Scientist: The target is a DUF3471 domain-containing protein from the Terrabacteria group: MVRRPTNRLPEYVGNYKAHAGIGMTVEVEEGKLMLTMNKAKIPLRSVEEDGFALNVGGNENVLRFTRDSQGNLNRINLGGMMPLIKEIAV

The starting nanobody, numbered sequentially along its chain: QVQLQESGGGLVQAGGSLRLSCTTSGLTESISVISWFRQAPGEEREFVGAIALALGLADYADSVKGRFTISRDNAKNTFYLQMNSLKTEDTAVYYCAAHVPDEDDPDGYTEYWGQGTQVTVSS

In silico complex, binder last:
């Protein structure tokens, strides 16, 4: 975990939904981003700015966060093929 | 375009098991998510579960979690819904759907649906 990026980790936190009904939660645990889907927690490894690698069952993927023109994070894309939109907290 | 065909529905006693199949054809490499929904008479269509193909991970509705499992075959053109410990409230027409991301809209999907297969769970 890179110290300067770790103070930005809370920017990624949120609930993200795909149109297909799949939801994912991003949380910070002990200075690391964790992706949660159906109670499975998967550590995210920083590989570039706003880009994180993950491994599920031997399958490597990249999860990329997208920022709007204001610099705010508003979505994820998994493997370039699976967009998820950040939900507004209720 | 993608075509889907469900099979494997039928009559089963409560506590029993049934495996549904969803066979996909056409531009199957463009599919990002395969999902299962169900609809009982007079009810709205209900999400059952889905598998994100990039991850190989599935998500399930709370009502079926621990009882239903989504898997795919080695050829990757058929997806299964394994339904265990069936209850009478699981009676419905079950649909599979394929979700294909739109090229022009990063938030958009085109959905392709099967015709549905009836599952009836008797007490």
């Amino acid at each position: 975990m890179v110290r300067r990026p770790t103070n930005r980790l809370p920017e990624y936190v949120g609930n993200y939904k795909a149109h297909a009904g799949i939801g994912m939660t991003v949380e910070v645990e002990e200075g690391k981003l964790m992706l949660t889907m159906n109670k499975a927690k998967i550590p995210l490894r920083s590989v570039e700015e706003d880009g994180f690698a993950l491994n599920v069952g031997g399958n490597e993927n990249v999860l990329r966060f997208t920022r709007d023109s204001q610099g705010n994070l508003n979505r994820i894309n998994l493997g370039g093929m699976m967009p998820l939109i950040k939900e507004i907290a209720v | 375009q993608v075509q889907l065909q469900e099979s494997g529905g039928g009559l089963v006693q409560a506590g029993g098991s049934l495996r549904l199949s969803c066979t996909t054809s056409g531009l199957t490499e463009s599919i990002s998510v395969i999902s299962w929904f169900r609809q009982a008479p007079g009810e709205e269509r209900e999400f059952v579960g889905a598998i994100a193909l990039a991850l190989g991970l599935a998500d399930y509705a709370d009502s079926v979690k621990g009882r239903f499992t989504i898997s795919r075959d080695n050829a990757k053109n058929t997806f299964y819904l394994q339904m265990n410990s069936l209850k009478t409230e699981d009676t419905a027409v079950y649909y599979c759907a394929a979700h294909v991301p739109d090229e022009d809209d990063p938030d958009g999907y085109t959905e392709y649906w099967g015709q549905g297969t009836q599952v009836t769970v008797s007490s």

Colleague: All structures and binding effects here are computed, and none is measured.

Scientist: Is the nanobody mutant A54→G + L55→N worth synthesizing for tighter binding? In CDR2, the A54 backbone hydrogen-bonds to target N61, and L55 rests on target L78.

Colleague: No, it is predicted to bind far worse, with no reliable pose. Asparagine may suit a hydrophobic neighbor poorly, and glycine may loosen the loop.

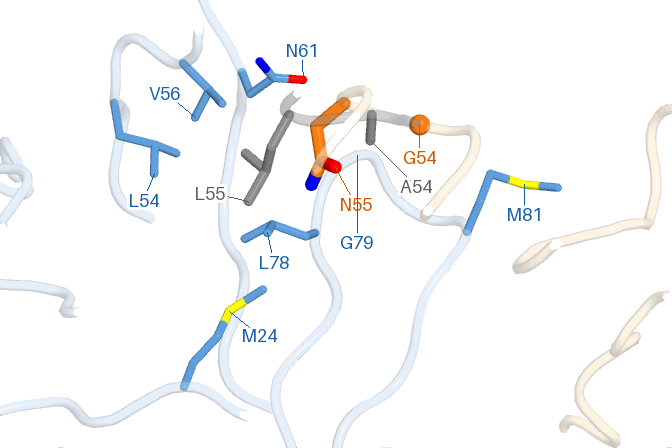
A54→G + L55→N near target N61 and L78, with old side chains gray, new ones orange and target residues blue. The close-ups each come from a single predicted structure, whose polar contacts are dashed; the description keeps to bonds found in a majority of the models.

Scientist: Would A54→R + H99→Y raise or lower binding? A54 has that bond to N61, and H99 in CDR3 lies against target A20.

Colleague: The prediction is a large rise, making this the parent. R54 hydrogen-bonds to the target's G79 backbone, and Y99 touches target M82 as well as A20. Nanobody S32 and V33 gain contact with target M81, S32 also bonding to its backbone. Arginine's reach and tyrosine's larger ring could both help, but their effects can't be separated.

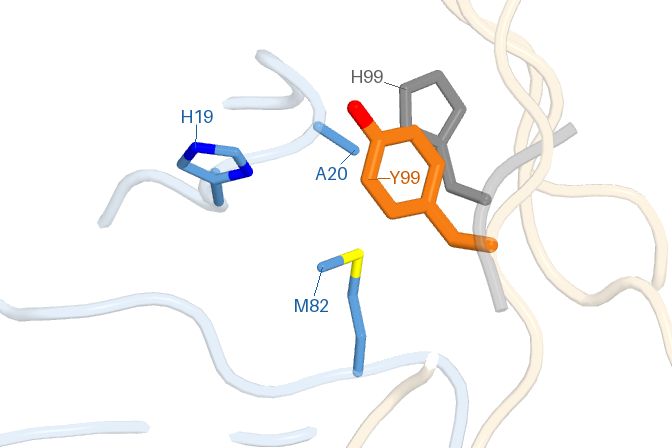
H99→Y beside target H19, A20 and M82.

Scientist: Does A58→H + Y109→R make a better binder? The A58 backbone in CDR2 bonds to target N38, while Y109 in CDR3 covers target H19, M82 and P83.

Colleague: No, a much worse one in the model, which can't place it confidently. Charged, flexible arginine may be a poor replacement for a ring on that largely nonpolar patch.

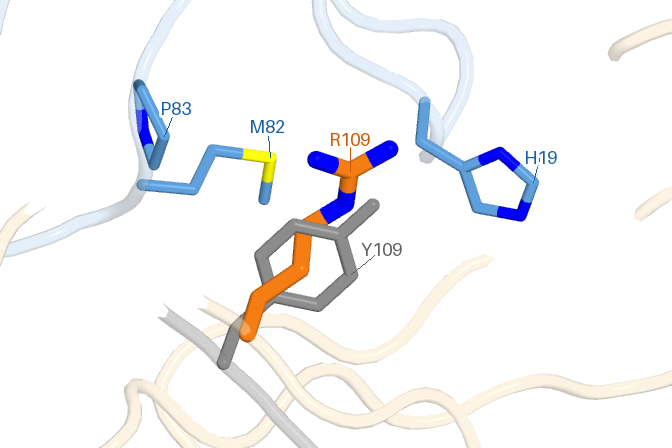
Y109→R beside target H19, M82 and P83.

Scientist: Should I make L55→G + D59→N + Y109→F? L55 touches target V56 and L78, and Y109 covers the same patch. D59 in CDR2 touches target I22 and bonds to the G23 backbone.

Colleague: No, predicted binding falls sharply and no dependable pose emerges. Glycine removes a hydrophobic side chain, which seems costly, though losing the aspartate's charge or tyrosine's hydroxyl could matter too.

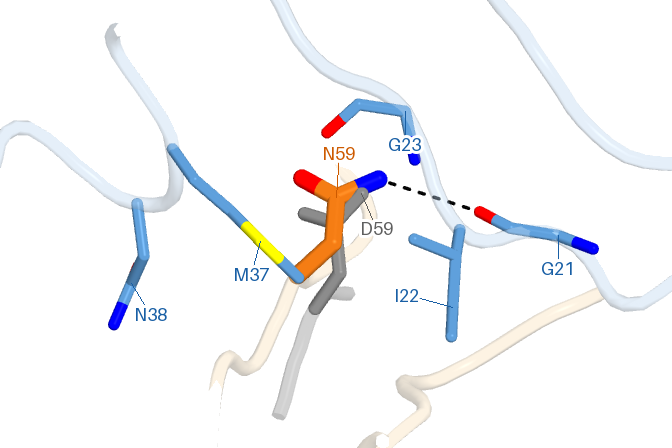
D59→N near target I22 and G23.

Scientist: Which way would A52→P + R54→K + D107→N move binding? A52 in CDR2 touches target M81, R54 bonds to G79, and D107 in CDR3 forms a salt bridge with target R75.

Colleague: Down, most likely. K54 keeps the G79 bond and P52 adds target I22 and M37, but neutral N107 leaves R75 for P83, and nanobody S32 loses its bond to M81. Those lost polar contacts may outweigh the added packing.

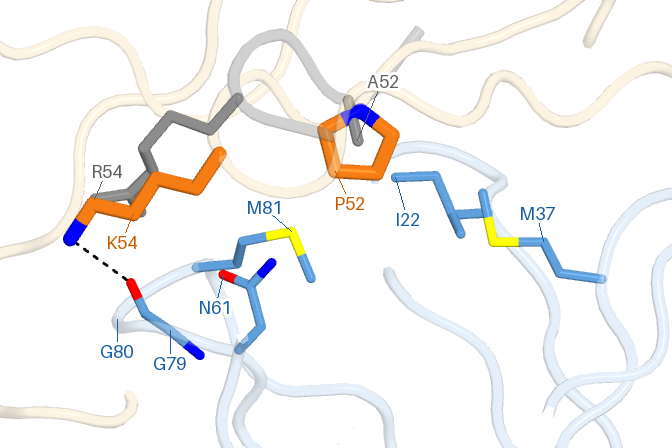
A52→P + R54→K near target I22, M37, G79 and M81.

Scientist: Is V33→L + R54→Y + D59→E an improvement? V33 in CDR1 nestles among target A20, I22, M81 and M82, while R54 and D59 bond to the target backbone at G79 and G23.

Colleague: No, it is expected to bind much less well, and its placement is uncertain. Leucine may overfill the space around V33, while the other mutations could disturb both hydrogen bonds.

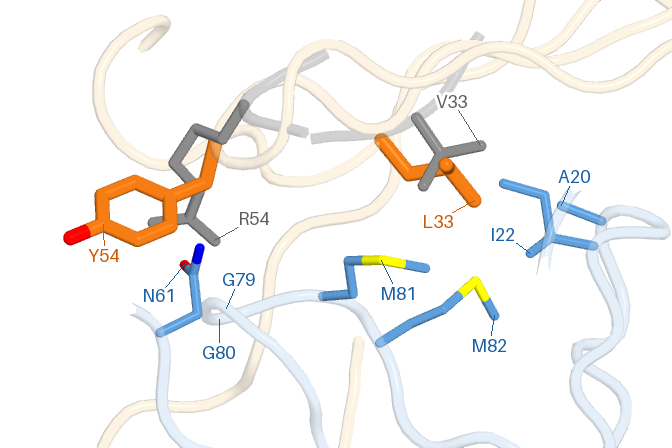
V33→L + R54→Y near target I22, G79, M81 and M82.

Scientist: Does S32→T + S35→Y + R54→W merit synthesis? The two CDR1 serines bond to the target backbone, S32 at M81 and S35 at A20, and R54 does so at G79.

Colleague: No, the model predicts a large loss and offers no convincing pose. Bulky rings may fit badly where a small serine and a flexible arginine approach the backbone.

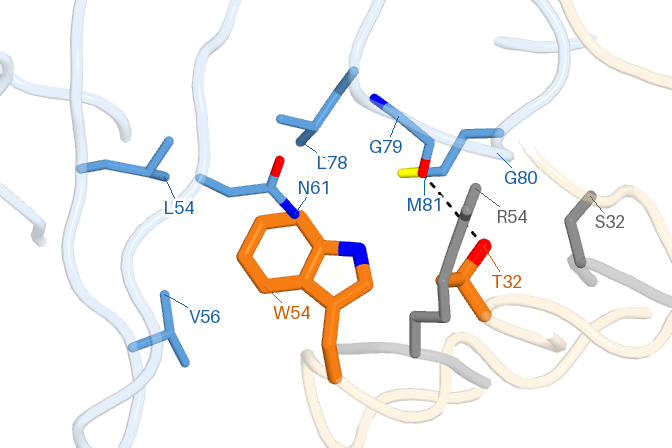
S32→T + R54→W near target G79, G80 and M81.

Scientist: Would binding rise or fall with L57→I + D59→R + E111→F? L57 in CDR2 sits against target M37 and V56, D59 bonds to G23, and E111 in CDR3 only grazes target H19.

Colleague: It is predicted to fall steeply, with no trustworthy pose. Replacing a short acid with a long base at 59 is one plausible cause, though not an isolated one.

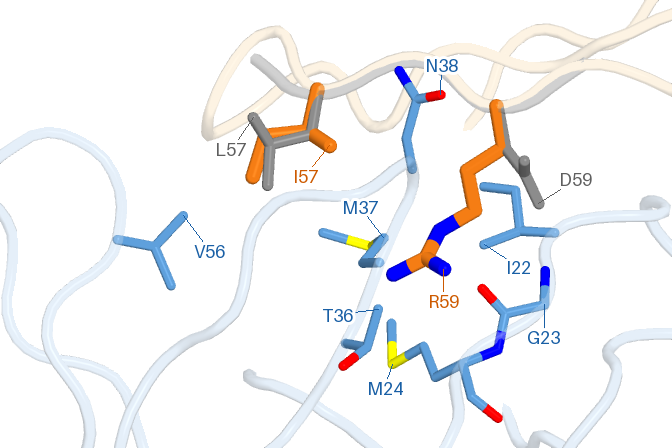
L57→I + D59→R laid onto the parent's pose, near target G23, M37 and V56.

Scientist: Does A58→T + V100→L + P101→A improve the binder? A58 has its backbone bond to N38. In CDR3, V100 makes no lasting target contact and P101 just brushes target G80 and M81.

Colleague: Yes, it is predicted to bind better, and becomes the parent. The mutated positions keep essentially the same contacts, so those don't explain the gain. Elsewhere, nanobody L55 reaches M81 and Y99 reaches H19, while S32 packs less against M81. The loops may be settling differently.

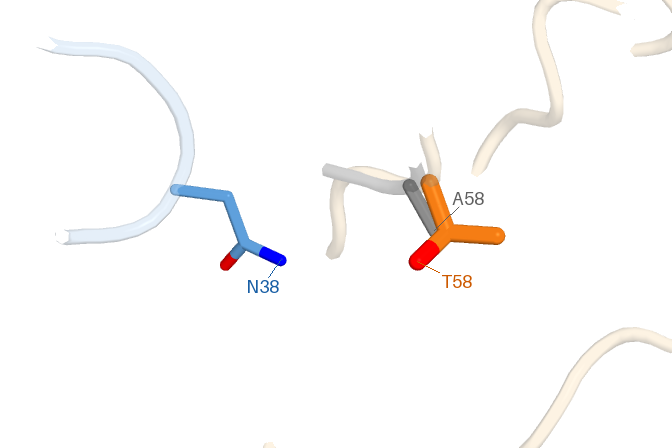
A58→T beside target N38.

Scientist: Is T58→A + Y99→H worth making? It restores two starting residues, where T58 bonds to N38 and Y99 touches H19, A20 and M82.

Colleague: No, predicted binding is far weaker. A58 hardly meets M37 and N38, and H99 keeps A20 and M82 but loses H19. Nanobody S35 loses its A20 bond, and Y109 leaves P83. Alanine bonds to N38 in earlier designs, so this may reflect a wider shift in seating.

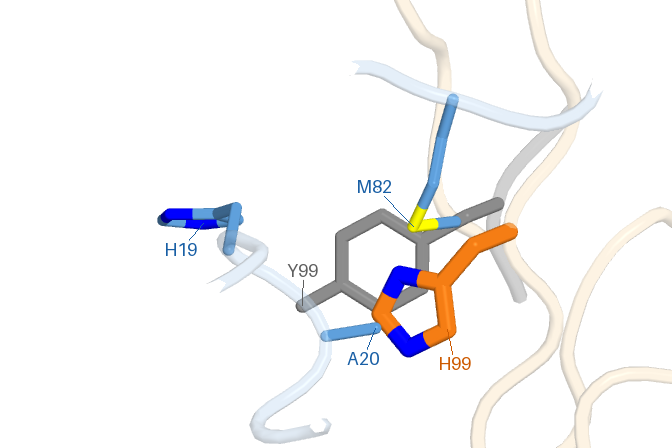
Y99→H beside target H19, A20 and M82.

Scientist: What would A52→M + T58→G + P106→H do to binding? A52 touches M81, T58 bonds to N38, and the P106 backbone in CDR3 bonds to target N77.

Colleague: Lower it greatly, the model suggests. M52 spreads onto target I22, M24 and M37, but G58 and H106 lose their backbone bonds and make only glancing contact. Threonine and proline may help hold the loops in shape for those bonds.

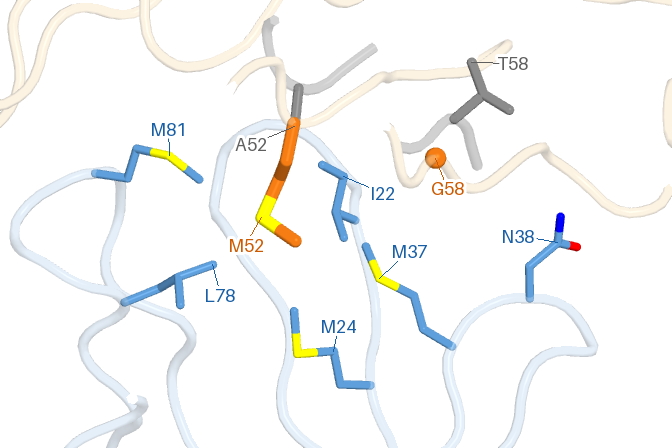
A52→M + T58→G near target I22, M24, M37, N38 and M81.

Scientist: Is L57→V + P106→T + D107→W a better binder? L57 touches M37 and V56, P106 bonds to N77, and D107 pairs with R75.

Colleague: No, a far poorer one by prediction. The shorter V57 loses V56, while T106 keeps the N77 bond. W107 lies across target T66, R75, I76, N77 and P83 but can't form the salt bridge. Broader coverage apparently fails to repay the losses.

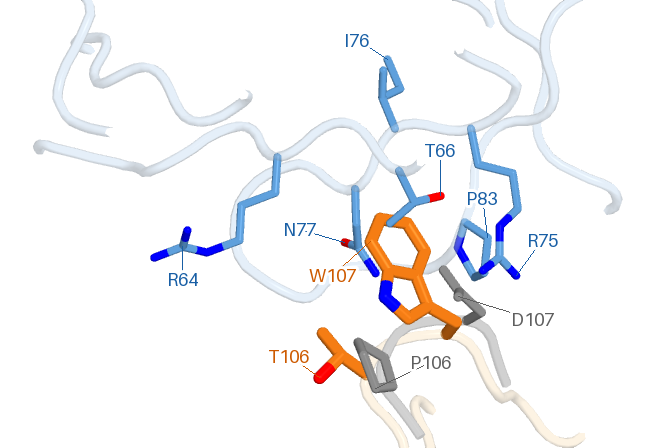
P106→T + D107→W near target T66, R75, N77 and P83.

Scientist: Would you synthesize S32→E + T58→E? S32 bonds to the M81 backbone, and T58 to N38.

Colleague: No, it probably binds far worse. Both glutamates lose those bonds and only skim the target, and nanobody V33 comes away from M81 and M82. A long, charged side chain may be hard to accommodate beside those methionines.

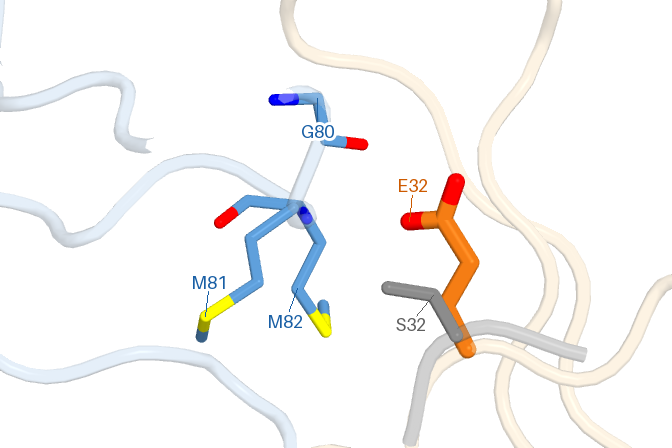
S32→E beside target G80, M81 and M82.

Scientist: Would D107→E + Y109→P strengthen or weaken binding? D107 pairs with R75, and Y109 covers H19, M82 and P83.

Colleague: Weaken it, most likely. E107 keeps the charge but has no stable contact, and P109 loses P83. Hydrogen bonds from nanobody P106 to N77 and E111 to H19 also disappear. Either glutamate's extra length or proline's constraint could be displacing CDR3.

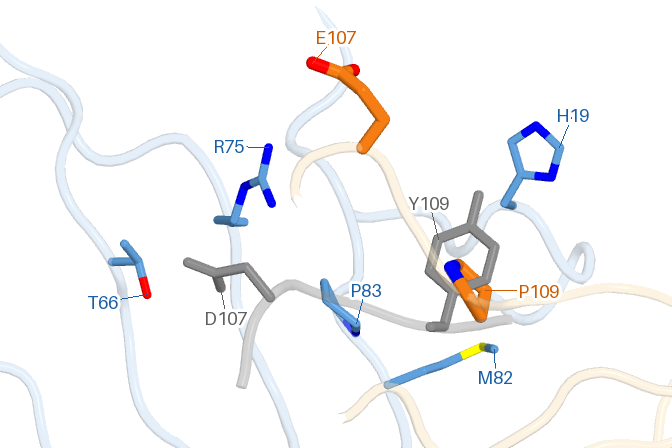
D107→E + Y109→P near target H19, R75, M82 and P83.

Scientist: Does A52→I + E103→P + T110→F make it better? A52 touches M81, while E103 and T110 in CDR3 have no consistent target contact.

Colleague: No, worse in the prediction. P103 and F110 stay clear of the target. I52 adds I22 and M37, but the nanobody's S32 and T58 lose their hydrogen bonds. Extra bulk at 52 may shift its neighbors, as every larger residue there accompanies a lost bond, though never as a lone mutation.

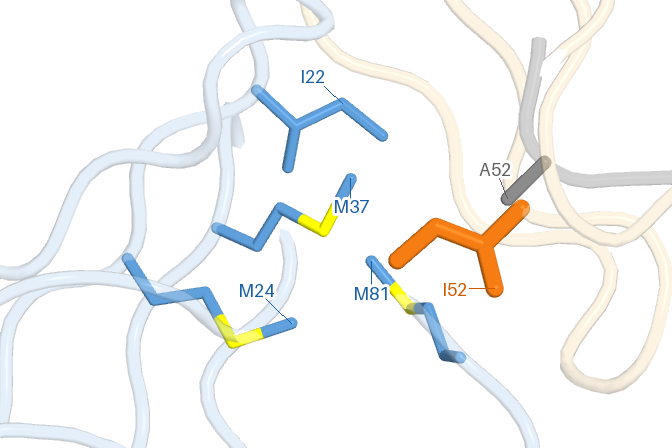
A52→I near target I22, M24, M37 and M81.

Scientist: Is D59→N + D107→S a candidate for synthesis? D59 touches I22 and bonds to G23, and D107 has the R75 salt bridge.

Colleague: No, computed binding is much weaker. N59 bonds to the target's G21 backbone instead and leaves I22. S107 hydrogen-bonds to R75, but nanobody P106 loses N77 and Y109 loses P83. Neutral groups seem unable to replace this pair of aspartates.

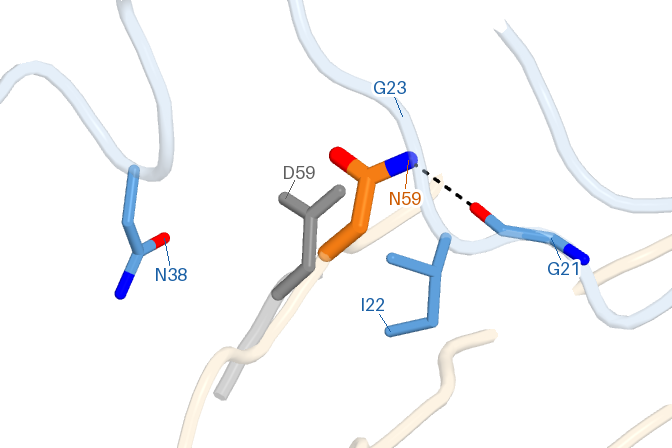
D59→N near target G21, I22 and G23.

Scientist: Would S35→M + E111→W raise binding or lower it? S35 bonds to the A20 backbone, and E111 to H19.

Colleague: A large drop is predicted, without a credible pose. Both mutations put hydrophobic bulk in place of a hydrogen-bonding partner, which may crowd this target loop.

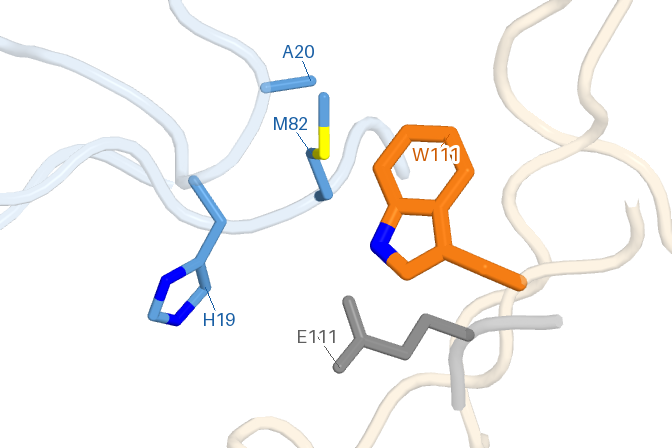
E111→W near target H19, A20 and M82.

Scientist: Does Y99→V + A101→Y give a better binder? Y99 lies against H19, A20 and M82, and A101 lightly touches G80 and M81.

Colleague: No, a far worse one in the model, with no settled pose. Valine probably can't span tyrosine's patch, and a ring at 101 may lack room.

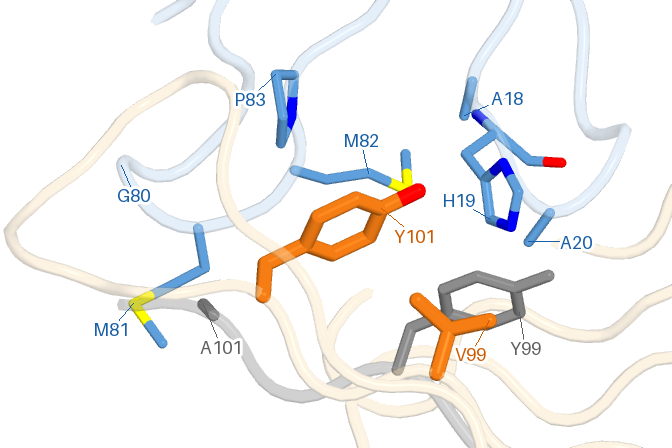
Y99→V + A101→Y near target H19, A20, G80, M81 and M82.

Scientist: Which design comes out best overall?

Colleague: The one carrying A54→R + H99→Y and A58→T + V100→L + P101→A. It is predicted to bind far better than the start, with moderate confidence in the interface: QVQLQESGGGLVQAGGSLRLSCTTSGLTESISVISWFRQAPGEEREFVGAIALRLGLTDYADSVKGRFTISRDNAKNTFYLQMNSLKTEDTAVYYCAAYLADEDDPDGYTEYWGQGTQVTVSS

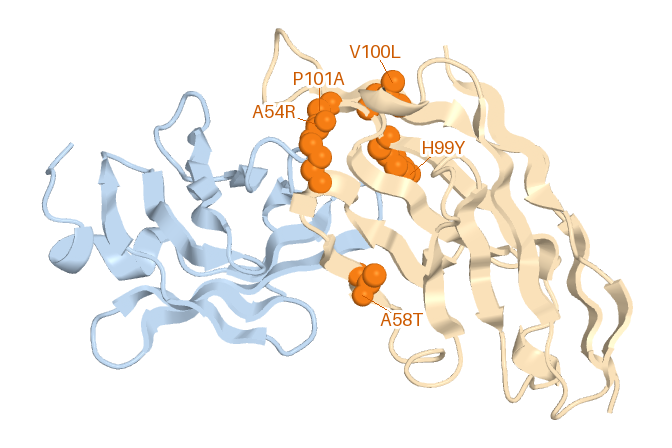
The final complex, with the target pale blue, the nanobody pale orange and side chains differing from the start as orange spheres.

Scientist: What does this target want from a binder?

Colleague: The predictions favor closely fitted nonpolar packing surrounded by hydrogen bonds. Nanobody V33 sits among target A20, I22, M81 and M82, flanked by framework F37 and F47 and small A50 and A52. Leucines at 55 and 57 cover target L78, M81, M37 and V56, and tyrosines at 99 and 109 cover H19, M82 and, for Y109, P83.

The favored polar partners are serines at 32 and 35 and aspartate at 59 for the target backbone, aspartate at 107 for R75, and glutamate at 111 for H19. T58 and P106 bond through their backbones to N38 and N77. R54 belongs to the best design, though its G79 bond isn't a steady feature there.

The predictions argue against enlarging the small residues, shrinking the leucines or tyrosines, neutralizing the aspartates, or trading hydrogen bonds for extra packing. Since every mutant combines mutations, each single preference remains an inference.